Engineer: The surface this binder covers, on small nuclear ribonucleoprotein Sm D2 from Fagaceae, is a patch of strands and loops with helices alongside. The binder has 70 residues and three helices.

The target sequence is MEEDVVKNEEEEFNTGPLSVLMMSVKNNTQVLINCRNNKKLLGRVRAFDRHCNMVLENVREMWTEVPKTGKGKKKAHPVNKDRFISKMFLRGDSVIIVLRNPK

The starting binder is SSPEEMEEIQKLEEEDGKLVALLEKKYPKLLLKMDQELVEVMEEYGIPEAEIKMQKKEIKKLKKAIKAAQ

Predicted starting complex, target first:
């Protein structure tokens, strides 16, 4: 990746999804991805393209479910779920936003 | 998402589009290297062939565009 291009994008604090992916691969850091299927992915980007198609590794997939508790209206509290995925391919059209992991 | 968050996402998508256009104009061989590395990793990780074929089609298109610009 051309360092001068990456530097200019960082100085302007331009954090679009593609820019975050470029920095994640360069710095070997995790990203947090919000997906259109209401799941969040925390993982390391191994490779990606200009359309944000990517291979991720060591992924924690996270989502919230509201359990069905039977008939009628009953108050149901959301339950946080997660699972580990060692390797996965993510289509770019599923990506809403890519964030640097703040930790 | 709130309306404010959706507007921010749209602005970030526009900025990414400008970056992609810049890379396509000035650095098409870098994009090709990125596409090729993605396919190599997909093959290494056993991603289904249907997805790999899609990516290989994009590589062929990009190679043709680079050659035509020479």
């Amino acid at each position: 990746m051309e360092e001068d291009v990456v530097k200019n994008e960082e100085e302007e604090f331009n954090t679009g999804p593609l820019s975050v992916l470029m920095m994640s691969v360069k710095n070997n850091t995790q990203v947090l991805i919000n997906c259109r299927n209401n799941k969040k992915l925390l993982g390391r980007v191994r490779a990606f393209d200009r359309h944000c198609n990517m291979v991720l590794e060591n992924v924690r997939e996270m989502w919230t479910e509201v359990p069905k508790t039977g008939k009628g209206k009953k108050k149901a509290h959301p339950v946080n779920k997660d699972r580990f995925i060692s390797k996965m391919f993510l289509r770019g059209d599923s990506v809403i936003i890519v964030l640097r992991n703040p930790k | 998402s709130s309306p404010e968050e959706m507007e921010e996402i749209q602005k970030l998508e526009e900025e990414d589009g400008k970056l992609v256009a810049l890379l396509e104009k000035k650095y098409p061989k870098l994009l090709l290297k990125m596409d090729q590395e993605l396919v190599e990793v997909m093959e290494e990780y056993g991603i289904p062939e249907a997805e790999i074929k899609m990516q290989k089609k994009e590589i062929k298109k990009l190679k043709k565009a680079i050659k035509a610009a020479q």

Analyst: All structures and binding effects here come from computation, not experiment. Each mutant is compared with the template, the best design so far.

Engineer: The binder's Leu38, in helix 2, rests on the target's Ala47, Phe48, Asp49, Asn53, Met54 and Val55. Hypothetically, would L38M make binding worse or better?

Analyst: Worse, by prediction. Methionine reaches the target's Phe89 but loses Asp49. Compact, branched leucine probably fits these strands better than a flexible chain.

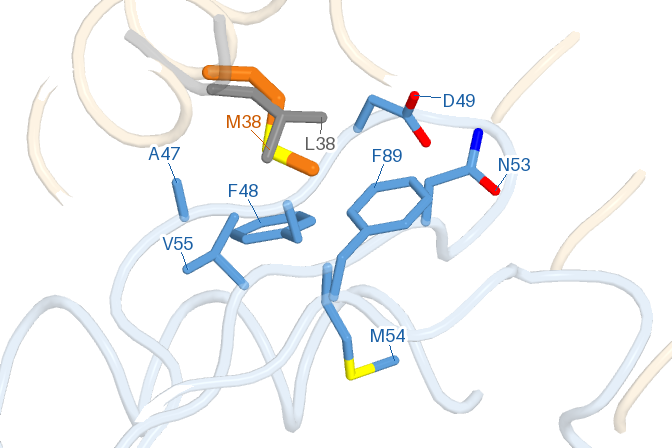
L38M beside target residues including Phe48, Asp49 and Phe89, with the old side chain gray, the new one orange and the target's residues blue. Throughout, dashed lines are the polar contacts of just the one model drawn; only those that persist from model to model count as bonds in the text.

Engineer: Asp16, in binder helix 1, touches the target's Gly16, Pro17 and Leu18, hydrogen-bonding to the Leu18 backbone. Is predicted binding better after D16N?

Analyst: Better, yes, so this becomes the template. Asparagine retains only Pro17, while the binder's Tyr27 gains a hydrogen bond to target Glu12. Those contacts don't readily explain the gain, though shedding charge beside nonpolar residues may help.

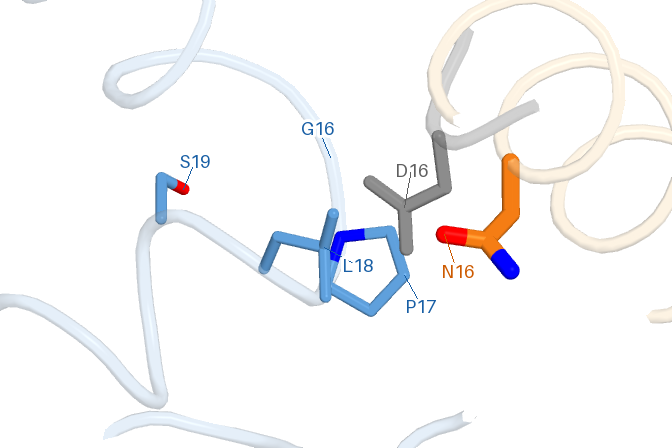
D16N with target Gly16, Pro17, Leu18 and Ser19.

Engineer: The binder's Asp35, in helix 2, forms a salt bridge with target Arg50 but sits near the like-charged Asp49. What happens with D35A?

Analyst: Binding probably deteriorates. Alanine only grazes Asp49 and cannot pair with Arg50. Aspartate's fit here seems to outweigh the repulsion.

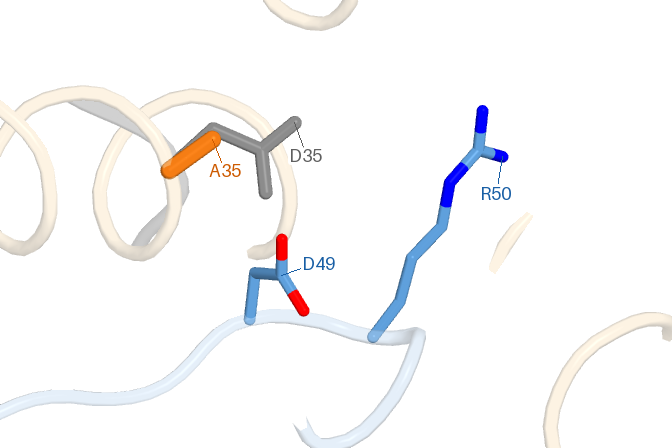
D35A with target Asp49 and Arg50.

Engineer: Back to binder Leu38 on the strands, along with Gln55 in helix 3, which hydrogen-bonds to the target's Asp49 and Asn53. Does L38D+Q55E undermine what the template does well?

Analyst: Yes, severely, in the prediction. The binder can no longer be placed reliably. Burying a charge where leucine sat is a plausible cause, but this mutant can't separate the two mutations.

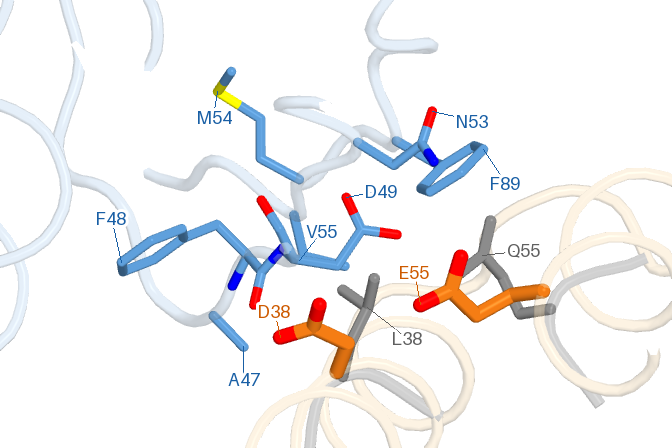
L38D+Q55E laid onto the earlier pose, with target residues including Phe48, Asp49 and Asn53.

Engineer: Val20, in binder helix 1, lies against target Arg50. Would V20Q weaken or strengthen binding?

Analyst: Weaken it, the model suggests. Glutamine leaves Arg50 to touch and hydrogen-bond with the target's His51. That apparently can't replace a small nonpolar group against the arginine.

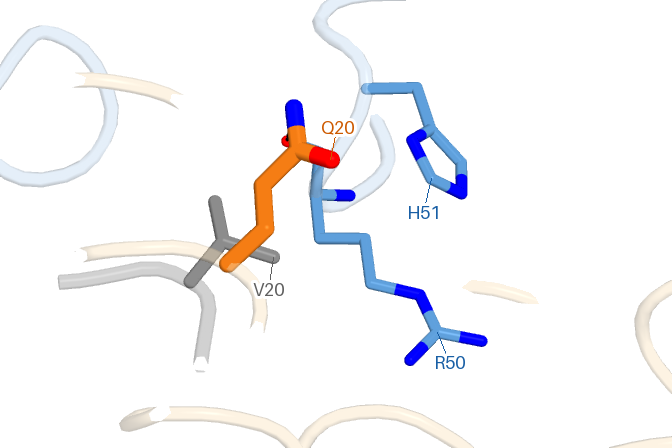
V20Q with target Arg50 and His51.

Engineer: In binder helix 1, Leu12 just brushes target Ile97, and Leu22 just brushes target Glu12. Does L12V+L22K improve predicted binding, or not?

Analyst: It does, and both mutations join the template. Val12 has no lasting contact, while Lys22 lies against Glu12 and forms a salt bridge. The binder's Val20 and Leu23 also pick up target His51 and Glu12, respectively. A positive charge should suit that acidic helix, but neither mutation can be credited separately.

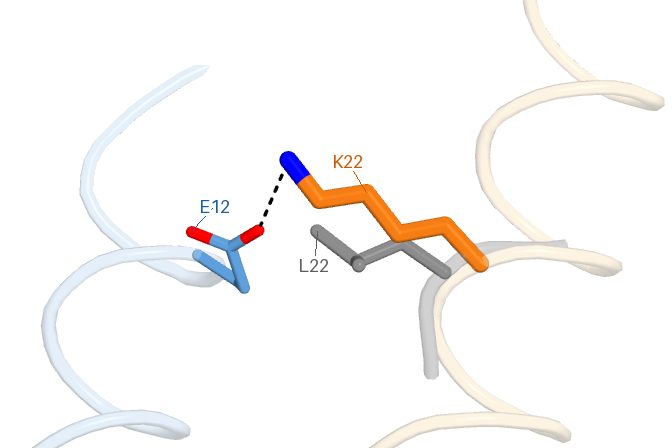
L22K with target Glu12.

Engineer: Tyr27, in the loop after binder helix 1, leans on the target's Glu9 and Glu12. What becomes of binding with Y27D?

Analyst: It probably deteriorates sharply. Aspartate makes no stable contact, and the binder's Glu24 stops packing on target Arg50. In this pose, replacing a broad ring with an acid beside glutamates is likely costly.

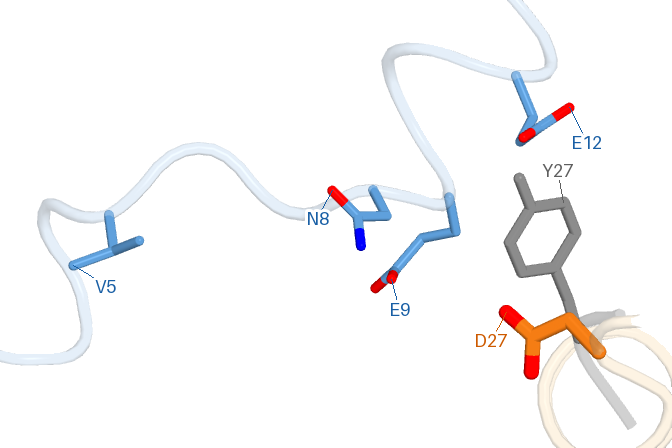
Y27D with target Val5, Asn8, Glu9 and Glu12.

Engineer: In binder helix 3, Glu51 touches target Phe89 and pairs with Arg91, which the binder's Met54 also touches. Does E51Q+M54Q set the template back?

Analyst: No, it is predicted to keep pace, and the template stays. Gln51 holds Phe89 without the salt bridge, and Gln54 hardly reaches Arg91. That arginine seems to contribute little.

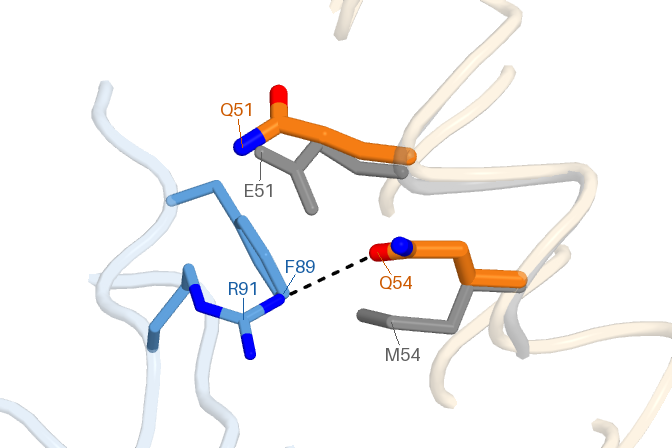
E51Q+M54Q with target Phe89 and Arg91.

Engineer: Again binder Asp35, paired with target Arg50 and close to Asp49. Hypothetically, is D35E worse or better?

Analyst: Far worse, as modelled. Glutamate keeps the salt bridge but now presses on Asp49, and the binder's Val20 and Leu23 lose target His51 and Glu12. With alanine also worse, this pose seems to need both aspartate's charge and its short reach.

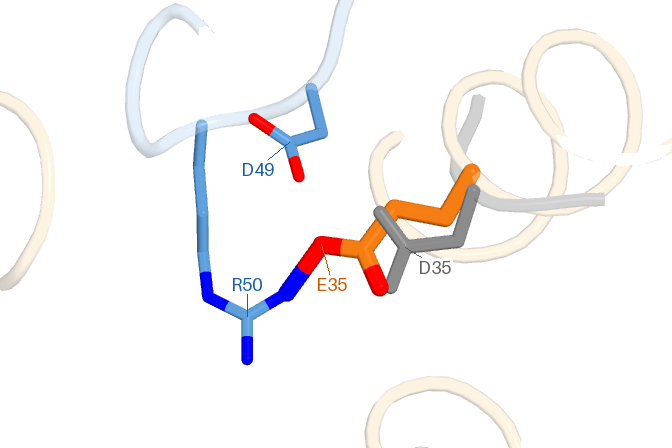
D35E with target Asp49 and Arg50.

Engineer: Glu58, in binder helix 3, only skims target Arg50. Is binding expected to be better after E58D?

Analyst: Not better; about the same, so we keep glutamate. The shorter aspartate has no consistent contact, and there was probably little to lose.

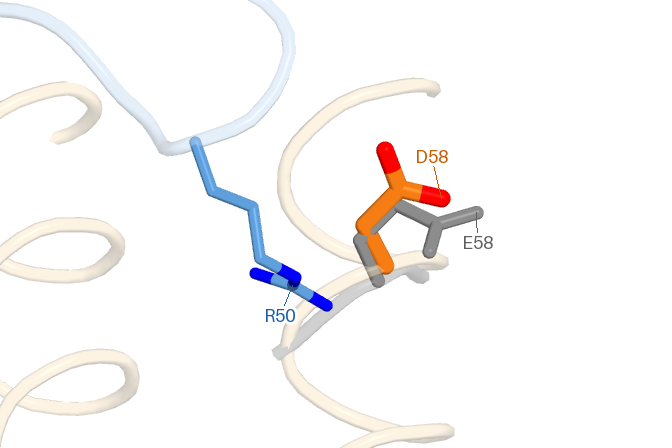
E58D with target Arg50.

Engineer: The binder's Lys22 has that salt bridge to target Glu12. What happens with K22R?

Analyst: Binding probably stays level, and lysine remains. Arginine makes the same contacts, so either long, positive side chain appears to serve.

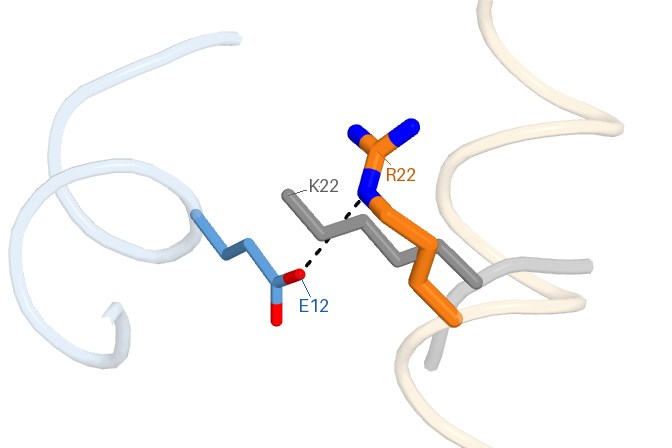
K22R with target Glu12.

Engineer: Binder Tyr27 still touches target Glu9 and Glu12, and Asp35 still pairs with target Arg50. Does combining Y27D+D35E undermine the template?

Analyst: No, predicted binding keeps pace, although each alone was far worse. Asp27 finds no regular partner and Glu35 scarcely meets Asp49, but the binder shifts. Its Ser1 and Glu13 hydrogen-bond to target Arg36 and His51, and its Ile9 touches target Asp93. The new pose may compensate, so single effects needn't add up. The template is unchanged.

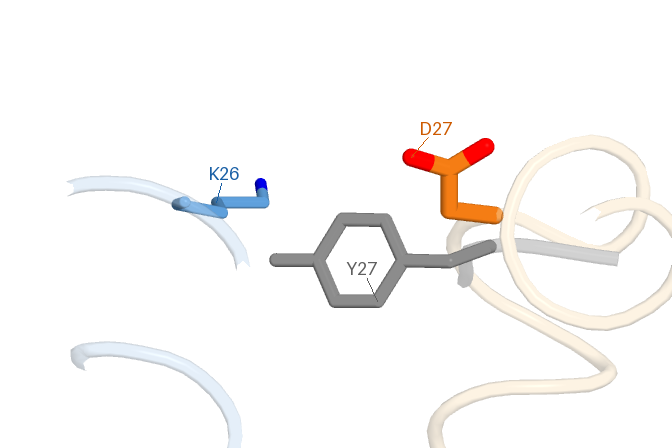
Y27D with target Lys26, the old binder laid onto the new pose.

Engineer: The binder's Val20 now touches both target Arg50 and His51. Would V20N hurt or help?

Analyst: Hurt, according to the prediction. Asparagine keeps only Arg50, and the binder's Asp35 loses its salt bridge there. Both amides have fallen short, suggesting a preference for nonpolar packing.

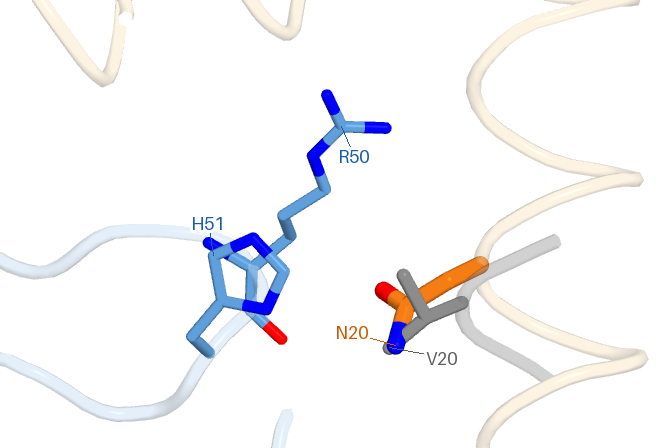
V20N with target Arg50 and His51.

Engineer: Tyr45, in binder helix 2, covers the target's Arg46, Val55 and Lys87 and hydrogen-bonds to Arg46 and Glu57. Is modelled binding better after Y45F?

Analyst: No, essentially unchanged, so tyrosine stays. Phenylalanine touches all those residues without the hydrogen bonds. The ring evidently matters more than the hydroxyl.

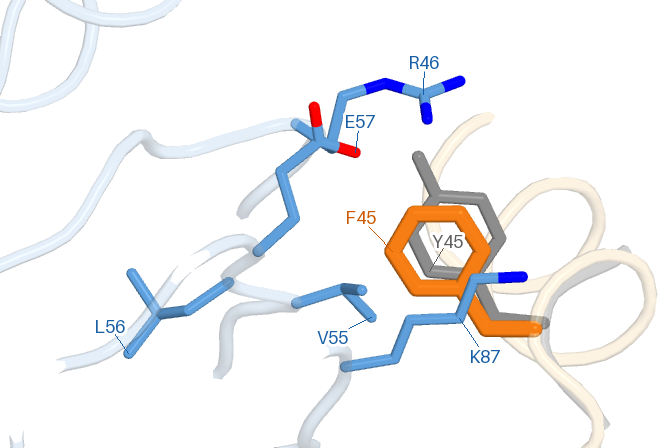
Y45F with target Arg46, Val55, Leu56, Glu57 and Lys87.

Engineer: Glu24, in binder helix 1, lies along target Arg50 in a salt bridge. What does E24L do to binding?

Analyst: It probably weakens it. Leucine keeps no firm contact, and the binder's Val20 loses target His51. A new salt bridge from binder Glu37 to target Arg46 apparently doesn't make up for the one to Arg50.

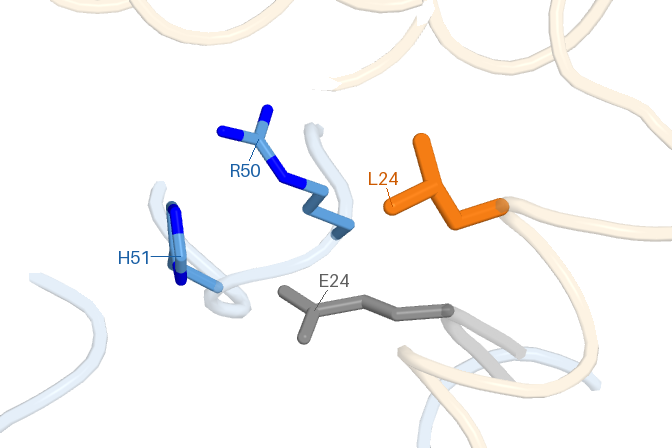
E24L with target Arg50 and His51.

Engineer: Leu62, in binder helix 3, makes glancing contact with target Arg50. Does L62D erode the template's binding?

Analyst: No, it holds level in the prediction and isn't adopted. Aspartate adds a salt bridge to Arg50, but the binder's Val20 and Leu23 lose target His51 and Glu12. Perhaps these cancel, or the arginine already has enough acidic partners.

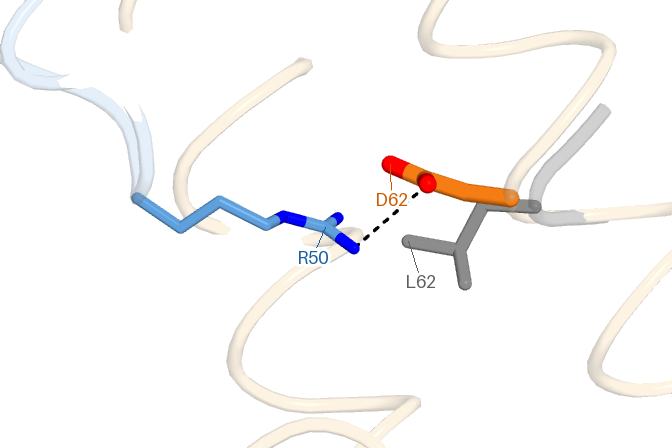
L62D with target Arg50.

Engineer: The binder's Glu13, in helix 1, forms a salt bridge with target Arg36. Hypothetically, would E13W make binding worse or better?

Analyst: Better, as computed, making this the template. The pose shifts, and tryptophan settles against the target's Pro17 and Cys52, hydrogen-bonding to the Ile96 backbone. The binder's Val12 and Asn16 gain Pro17, and Asn16 bonds to the target's Leu18 backbone, though Val20, Leu23 and Leu30 of the binder lose contacts. A large ring with a hydrogen-bond donor probably anchors helix 1 on this fairly nonpolar patch.

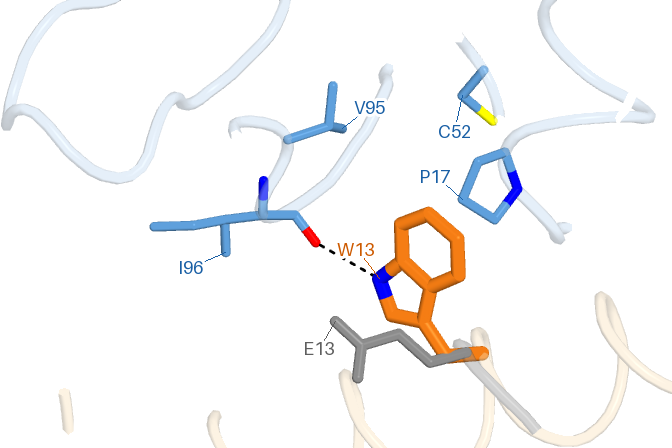
E13W with target Pro17, Cys52, Val95 and Ile96, the old binder laid onto the new pose.

Engineer: Binder Gln55 still hydrogen-bonds to target Asp49 and Asn53. Is predicted binding better after Q55E alone?

Analyst: Not better; about equal, so glutamine stays. Glutamate keeps the Asn53 bond, though it puts a like charge near Asp49. That tolerance points to L38D as the main trouble in the earlier pair, although the template has changed since.

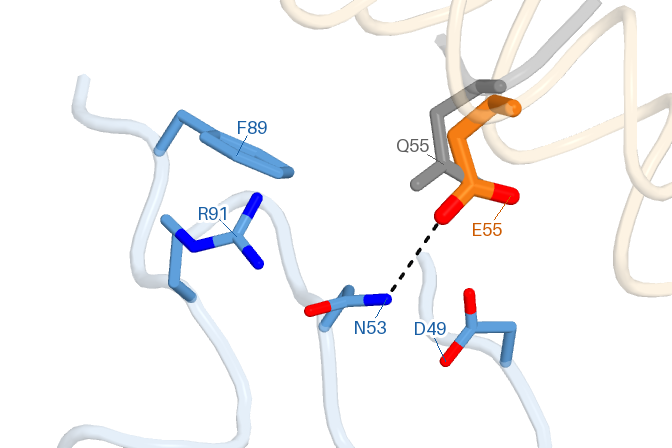
Q55E with target Asp49, Asn53, Phe89 and Arg91.

Engineer: Which design comes out best overall?

Analyst: The one carrying L12V+E13W+D16N+L22K. It is predicted to bind far better than the start, with a confidently modelled interface.

Its sequence is SSPEEMEEIQKVWEENGKLVAKLEKKYPKLLLKMDQELVEVMEEYGIPEAEIKMQKKEIKKLKKAIKAAQ

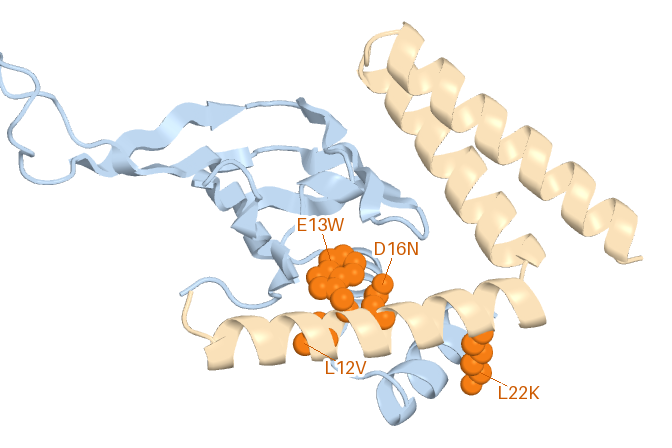
The final complex, with the target pale blue, the binder pale orange and side chains that differ from the start as orange spheres.

Engineer: So what does this target want from a binder?

Analyst: On the target's strands, the predictions favor nonpolar cover from helix 2: leucine at binder position 38 and an aromatic ring at 45, with or without a hydroxyl. Around target Arg50, they favor a small nonpolar residue at 20, glutamate at 24 and specifically aspartate at 35. Near target Pro17, they favor tryptophan at 13 and neutral asparagine at 16. Beside the target's acidic helix, they favor tyrosine at 27 and accept lysine or arginine at 22.

The tested helix 3 positions, 51, 54, 55, 58 and 62, look tolerant. The predictions argue against amides at 20, leucine at 24, methionine or probably an acid at 38, and, unless the pose shifts, an acid at 27 or a longer acid at 35.